A proline, in a loop it shares with a glutamate, lies at the heart of the site that this nanobody faces on the bacterial thiosulfate sulfurtransferase GlpE. Its nonpolar ring stands out among many charged neighbors.

Target sequence: MAKNHSPRFLEIVNSAKSRVPECTVQDVKSRRDKGEEFILIDVREDKEFNKGRIPGAIHLGKGIIERDVEQLVPDTSTLLILYCGGGFRSALAADNLQTMGYTNVISMDGGFSGWKSADYEIETE

Starting nanobody sequence: QLQLVESGGGLVQAGGSMRLSCAASRNIDDDIVGWHRQAPGKQRELVAKIHGDYPNFADSVKGRFTISRDNTKNTVYLQMNSLKVEDTAVYYCAAVPRGSRDFYWGQGTQVTVSS

The two are predicted to dock like this:
Amino acid sequence: MAKNHSPRFLEIVNSAKSRVPECTVQDVKSRRDKGEEFILIDVREDKEFNKGRIPGAIHLGKGIIERDVEQLVPDTSTLLILYCGGGFRSALAADNLQTMGYTNVISMDGGFSGWKSADYEIETE
Amino acid sequence: QLQLVESGGGLVQAGGSMRLSCAASRNIDDDIVGWHRQAPGKQRELVAKIHGDYPNFADSVKGRFTISRDNTKNTVYLQMNSLKVEDTAVYYCAAVPRGSRDFYWGQGTQVTVSS
């Protein structure tokens, strides 16, 4: 069963997706395997993050990331890869961070669901 | 100022293939270049985009469409395989400079997939 998103939500997500770079879960896995430097940010809710996450991810929920990101990542040129459950919330967040002057922000399409479906390592503790 | 010109559209039978081209009037290496489509009565939707070496696709076209670019010709290509009647739409090329909210759009090219 596909998730049903409201039409107005899809409208703003699709608009954001047209302005932000996106990568696949396979791209993120490859970057990690090569030892590339980037900050991985989980923008899901606390309960989602606490149940399981991509190893090494920093948690900054979608509702607070704009307020708090500068404290954790003051260098706006840092490569940031954002993910959520499926890649929608993270696209919205990435669009806003670009407006804030973050010049190297990527949203991971497929999100944590895609990561799990690829059978990649997750962290539960 | 950026001008984008699409070409390659037309009529094709279901199961067939078609390649669209988007020629840009300047270097677009740093732009996010995307293909959008609009079927009758539907909203325009992004189906494929490329930035750097990283393509990305809508779920409805994954595995069937590929996107590539030739920077020496300032051109982006959309290869569409295994076409379905549902792929019938006007296809638009768009470019967005990094960090910009301004889109530069082509004129569109009709793709019609017949059963």

All structures here are computer models, and the binding outcomes are predicted from them, not measured. Residues are numbered sequentially along each chain, without an antibody numbering scheme. Every replacement is made in the binder, and each variant is compared with the parent sequence, meaning the best design so far.

Problem: Lys49 in CDR2 forms a salt bridge with target Glu22 and hydrogen bonds to the backbone of target Lys17 and Val20. What does Lys49 to Tyr do?

Solution: It brings a large predicted loss, and no reliable complex is modeled. Tyrosine probably cannot stand in for a charged amine that serves both an acid and the nearby backbone.

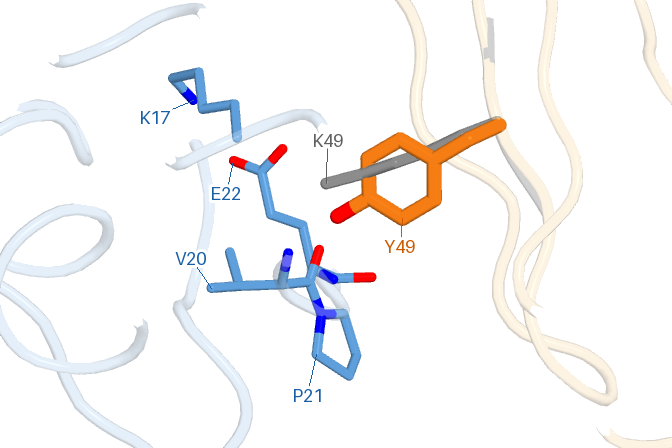
Lys49 to Tyr, overlaid on the parent's pose, with the old side chain gray, the new one orange, and target Lys17, Val20, Pro21 and Glu22 blue. Only one of the repeated predictions is pictured each time, with dashes for its possible hydrogen bonds; the text counts only contacts that most of the models share.

Problem: Asn56 in CDR2 rests against target Glu22 and hydrogen bonds to target Asp109. How does Asn56 to Leu fare?

Solution: It scores below the parent sequence, and its placement is uncertain. Leucine is similar in size but nonpolar, which may suit these two acids poorly.

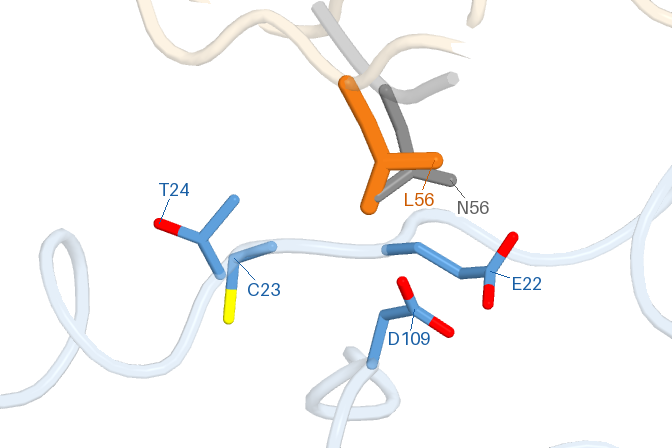
Asn56 to Leu, with target Glu22, Cys23, Thr24 and Asp109.

Problem: Arg101 in CDR3 lies against target Arg19 despite their like charges, forms a salt bridge with target Asp95 and hydrogen bonds to target Thr99. What follows from Arg101 to Tyr, together with Asn56 to Met beside target Asp109?

Solution: The pair is computed to be strongly unfavorable, with no dependable binding geometry. Each replacement removes the partner of a target aspartate, so either could be responsible.

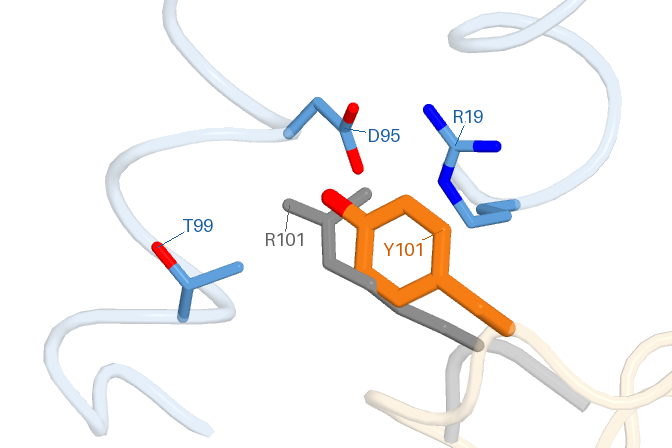
Arg101 to Tyr, with target Arg19, Asp95 and Thr99.

Problem: What if the same partners of target Asp109 and Asp95 change by Asn56 to Leu and Arg101 to Met?

Solution: The variant scores far below the parent sequence and cannot be placed reliably. Leu56 alone costs less, which suggests that methionine's long chain does not make up for arginine's charge.

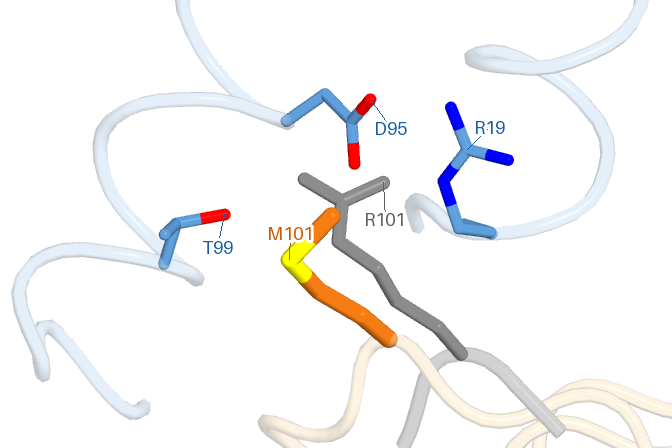
Arg101 to Met, with target Arg19, Asp95 and Thr99.

Problem: Ser100 in CDR3 only grazes target Arg19. What is the effect of Ser100 to Asp?

Solution: The prediction is essentially unchanged, and the parent sequence stays. Aspartate also just brushes Arg19, apparently too loosely for a useful salt bridge. Binder Tyr54 loses contact with target Asp27 at no evident cost.

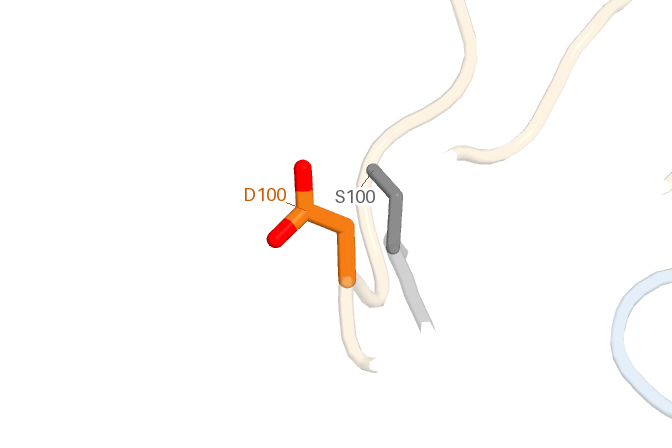
Ser100 to Asp, with no target residue near enough to draw.

Problem: His51 in CDR2 makes glancing contact with target Pro21. How does His51 to Phe compare?

Solution: This is a predicted gain, and Phe51 is carried forward. Its ring packs against Pro21, while binder Tyr54 gains packing with target Arg31 and Ile106. A nonpolar aromatic face is plausibly a better match for the proline ring.

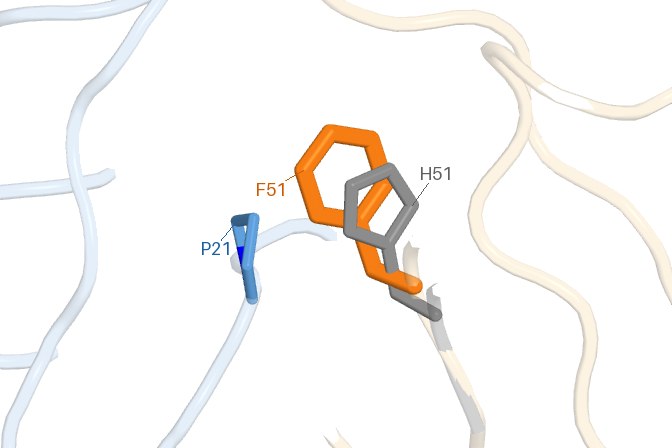
His51 to Phe, with target Pro21.

Problem: In CDR2, Gly52 has no consistent target contact and Pro55 skims target Glu22. What comes of Gly52 to Arg with Pro55 to Thr?

Solution: The variant scores about level with the parent sequence and is not kept. Neither new residue engages the target steadily. Target Asp109 loses its hydrogen bond with binder Asn56 and a salt bridge with binder Lys62, so the contacts do not readily explain the tie.

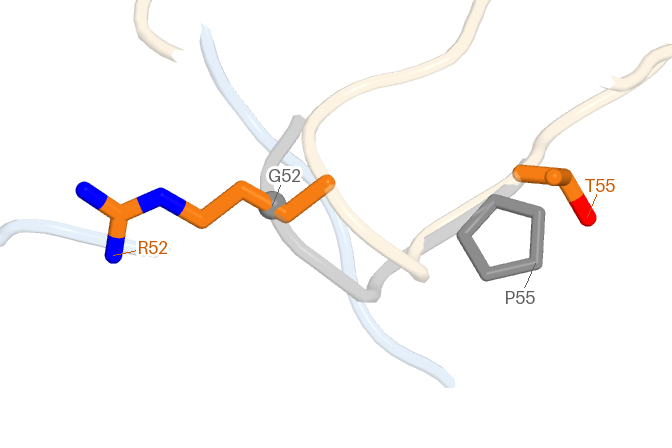
Gly52 to Arg and Pro55 to Thr, with no target residue near enough to draw.

Problem: Binder Phe51 covers target Pro21, and binder Arg101 meets target Arg19 and Asp95. What happens with Phe51 to His and Arg101 to Gly?

Solution: A large predicted loss follows, and the complex is poorly defined. Undoing the earlier gain probably explains part of it, and removing arginine's packing and salt bridge the rest.

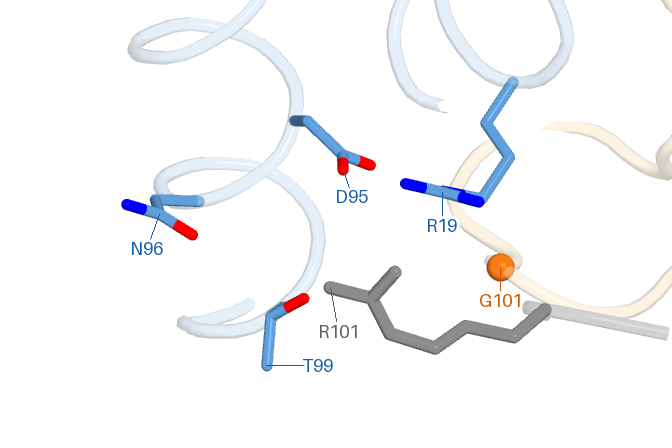
Arg101 to Gly, with target Arg19, Asp95, Asn96 and Thr99.

Problem: Binder Lys49 holds target Glu22 and the nearby backbone, while Gly99 in CDR3 hardly reaches target Gln98. How do Lys49 to Leu and Gly99 to Val fare?

Solution: They are computed to be highly unfavorable, leaving no trustworthy model of the complex. Losing lysine's amine is the likely cause, as with Tyr49, though valine might also restrict the loop.

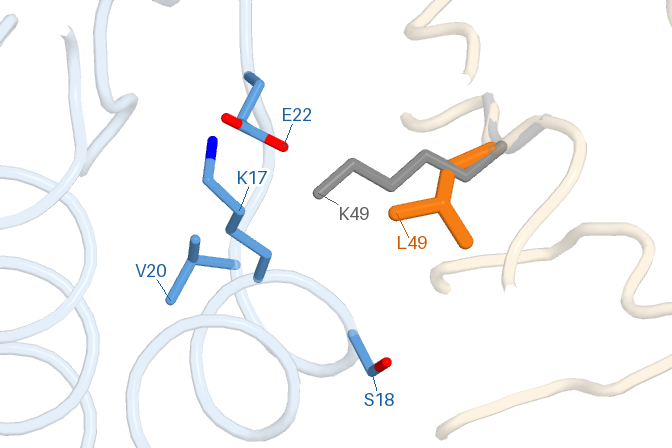
Lys49 to Leu, overlaid on the parent's pose, with target Lys17, Ser18, Val20 and Glu22.

Problem: Arg98 in CDR3 lies against target Thr103 and hydrogen bonds to its backbone. What does Arg98 to Gly do?

Solution: It scores far below the parent sequence, and the binder's position becomes uncertain. Glycine has no side chain to reach the target and may also make CDR3 too flexible.

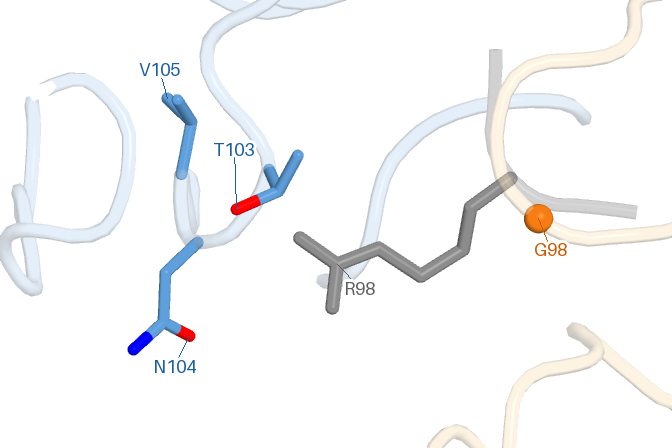
Arg98 to Gly, overlaid on the parent's pose, with target Thr103, Asn104 and Val105.

Problem: Ile32 in CDR1 contacts target Arg19, Val20 and Pro21, and Phe103 in CDR3 leans on target Ser18. What results from Ile32 to Leu with Phe103 to Pro?

Solution: The pair is computed to be favorable, and both enter the parent sequence. Leu32 touches the same residues, while Pro103 has no lasting target contact. The contacts do not explain the gain, which might reflect leucine's shape or a stiffer CDR3.

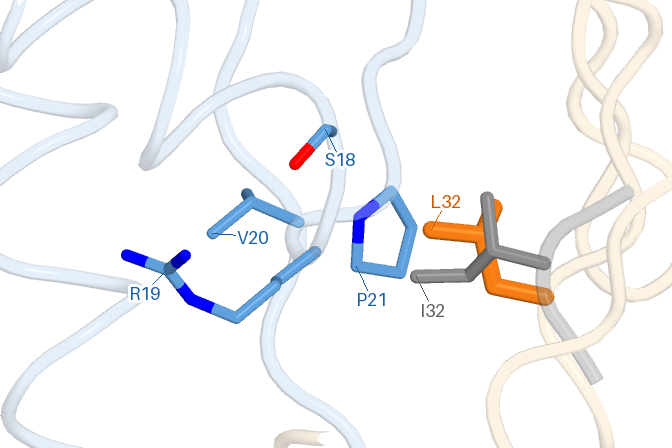
Ile32 to Leu, with target Ser18, Arg19, Val20 and Pro21.

Problem: Binder Leu32 spans target Arg19 through Pro21. Tyr54 in CDR2 packs against target Cys23, Arg31 and Ile106 and hydrogen bonds to Arg31. How do Leu32 to Met and Tyr54 to Val compare?

Solution: The predicted loss is large. Met32 keeps leucine's contacts and adds target Ser18, but Val54 retains only Cys23. Binder Arg101 gains packing with target Thr99, while binder Arg98 loses packing with target Thr103. Losing tyrosine's reach and hydroxyl seems the likelier cause, although neither replacement is tested alone.

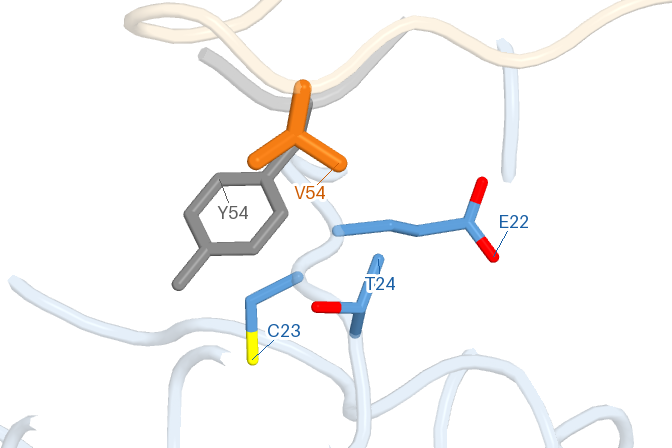
Tyr54 to Val, with the parent overlaid on the variant's pose, beside target Glu22, Cys23 and Thr24.

Problem: Binder Gly52 has no regular target partner, and binder Asn56 contacts target Glu22 and Asp109. What follows from Gly52 to Arg with Asn56 to His?

Solution: The variant scores far above the parent sequence and takes its place. His56 keeps the hydrogen bond to Asp109 and packs against target Glu22, Cys23 and Asp109, while Arg52 hydrogen bonds to target Asn104. Binder Val96 now meets target Arg19, and binder Arg98 bonds to target Gln98 and the Arg19 backbone. Histidine plausibly helps by combining a broad ring with a polar group. Arg52 brings no gain in its earlier pairing with Thr55, but here it has a partner and may share the credit.

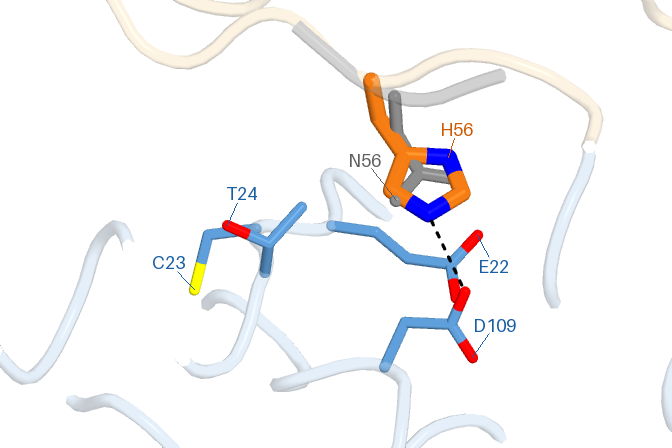
Asn56 to His, with target Glu22, Cys23, Thr24 and Asp109.

Problem: Binder Tyr54 and His56 both touch target Cys23, and they hydrogen bond to target Arg31 and Asp109, respectively. What is the effect of Tyr54 to Ser with His56 to Leu?

Solution: It is computed to be unfavorable. Ser54 keeps the hydrogen bond without the packing, and Leu56 keeps the packing without the hydrogen bond. Binder Asp53 also loses its bonds to Arg31, though binder Phe51 gains contact with target Asn104. Both positions may work best when one side chain does both jobs.

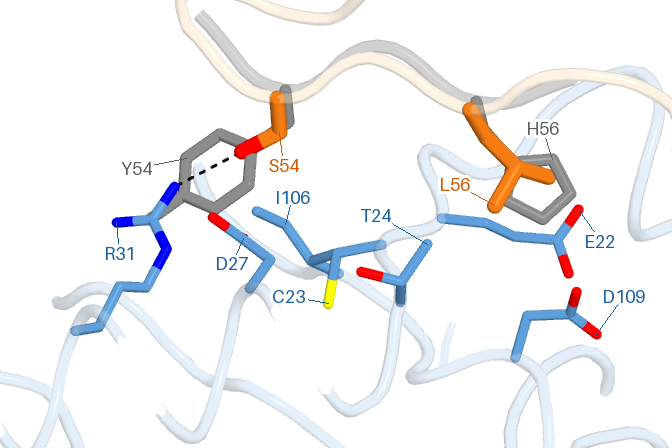
Tyr54 to Ser and His56 to Leu, with target residues including Glu22, Cys23, Arg31, Ile106 and Asp109.

Problem: Binder Leu32 lies along target Arg19 through Pro21, and binder His56 meets target Glu22, Cys23 and Asp109. What happens with Leu32 to Val and His56 to Lys?

Solution: Together they give a large predicted loss. Val32 reaches only Pro21. Lys56 forms a salt bridge with Asp109, but leaves Glu22 and Cys23 and sits near the positive target Lys17. Binder Arg52, Asp53 and Arg98 lose hydrogen bonds too. Reduced packing and charge repulsion probably outweigh the new ion pair.

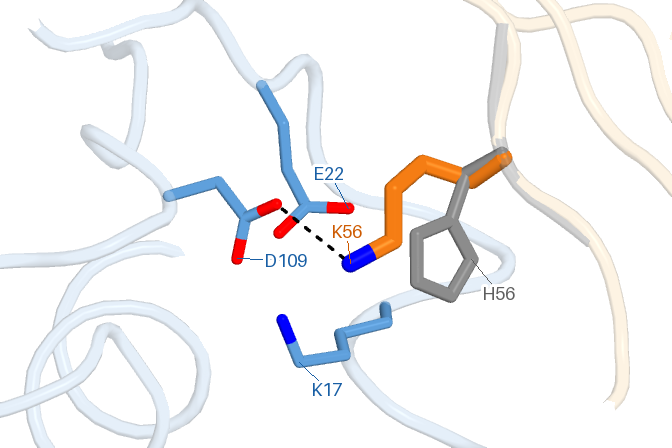
His56 to Lys, with the parent overlaid on the variant's pose, beside target Lys17, Glu22 and Asp109.

Problem: In CDR2, Arg52 bonds to target Asn104, and Asp53 holds target Arg31 by a salt bridge and a backbone hydrogen bond. How do Arg52 to Thr and Asp53 to Tyr fare?

Solution: They score far below the parent sequence. Neither new residue maintains a target contact. Binder Tyr54 parts from target Ile106, and binder Val96 and Arg98 lose contacts with target Arg19. The original pair may therefore help seat the wider interface.

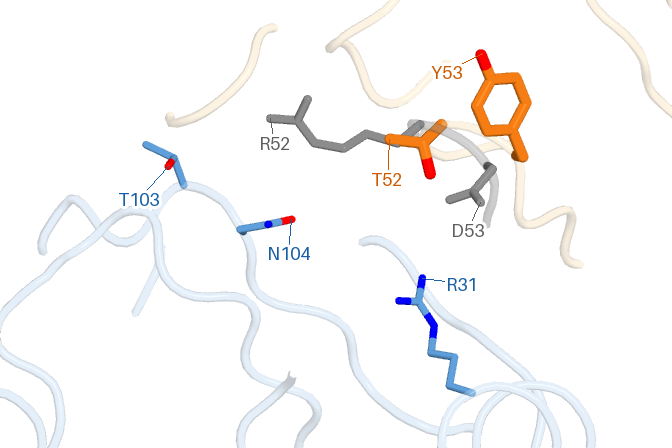
Arg52 to Thr and Asp53 to Tyr, with target Arg31, Thr103 and Asn104.

Problem: Binder Phe51 now rests on target Pro21 and Ile106. What does Phe51 to His do by itself?

Solution: The result is a predicted loss. His51 keeps Pro21 but not Ile106. Binder Leu32 slips off Pro21, binder Val96 off target Arg19, and binder Asp53 loses its backbone bond to target Arg31. As before, the more hydrophobic ring appears to fit this patch better.

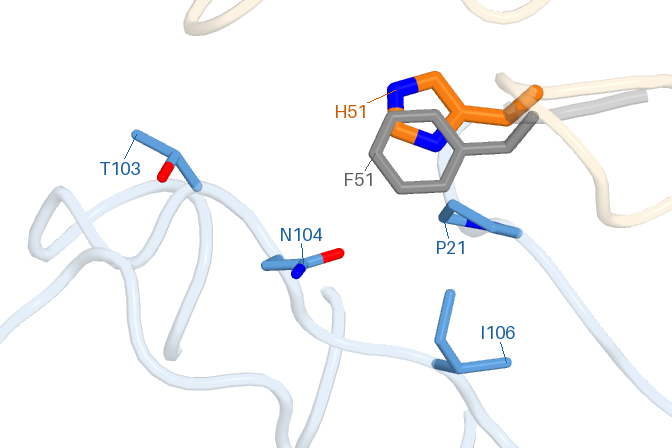
Phe51 to His, with target Pro21, Thr103, Asn104 and Ile106.

Problem: Binder Leu32 contacts target Arg19, Val20 and Pro21, and binder His56 hydrogen bonds to target Asp109. What comes of Leu32 to Ile with His56 to Leu?

Solution: The combination is computed to be strongly unfavorable. Leu56 preserves the packing but cannot make the hydrogen bond. Ile32 no longer reaches Arg19, and binder Val96 and Arg98 also lose contacts there. Both the missing polar group and isoleucine's different branching may contribute.

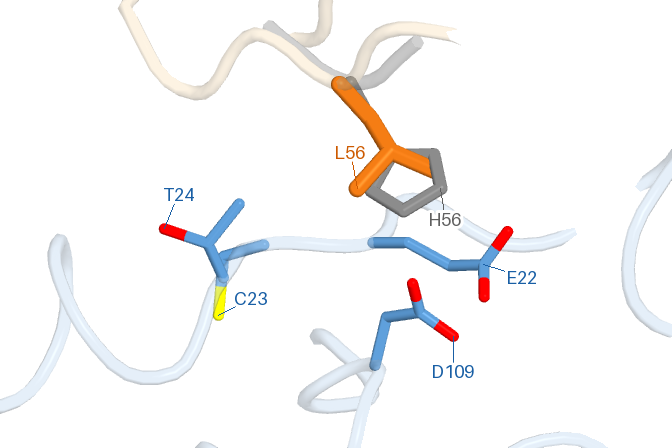
His56 to Leu, with target Glu22, Cys23, Thr24 and Asp109.

The best design overall carries Ile32 to Leu, His51 to Phe, Gly52 to Arg, Asn56 to His and Phe103 to Pro. It scores far above the starting nanobody, and its interface is modeled with confidence.

Final sequence: QLQLVESGGGLVQAGGSMRLSCAASRNIDDDLVGWHRQAPGKQRELVAKIFRDYPHFADSVKGRFTISRDNTKNTVYLQMNSLKVEDTAVYYCAAVPRGSRDPYWGQGTQVTVSS

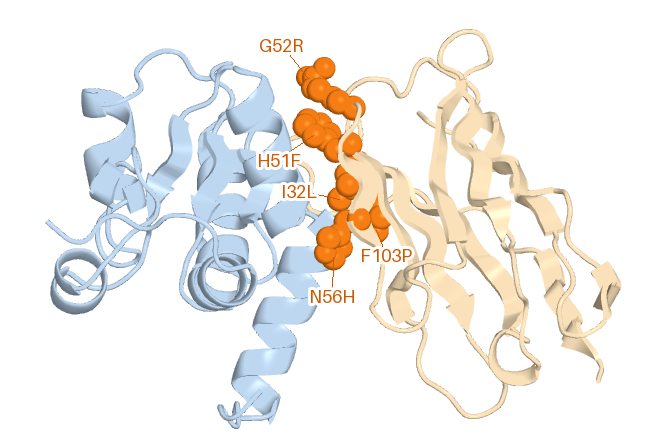
The final complex, with the target pale blue, the binder pale orange and the side chains that differ from the start as orange spheres.

Against this target, the predictions favor nonpolar packing around target Pro21, supplied by binder Phe51 and Leu32, although the support for leucine comes only from paired replacements. They also favor rings that both pack and hydrogen bond: binder Tyr54 at target Arg31, and binder His56 at target Asp109.

Around these, they favor charged side chains with specific partners. Binder Lys49 serves target Glu22 and the nearby backbone, binder Arg98 reaches the target backbone, and binder Arg101 pairs with target Asp95. Binder Arg52 and Asp53, judged together, add links to target Asn104 and Arg31.

The changes to avoid are those that accompany predicted losses: removing the positive side chains at binder positions 49, 98 or 101, shrinking position 54, returning histidine to position 51, or putting leucine, methionine or lysine at position 56. Adding a charge at the fringe of the interface, as at binder position 100, brings no predicted benefit.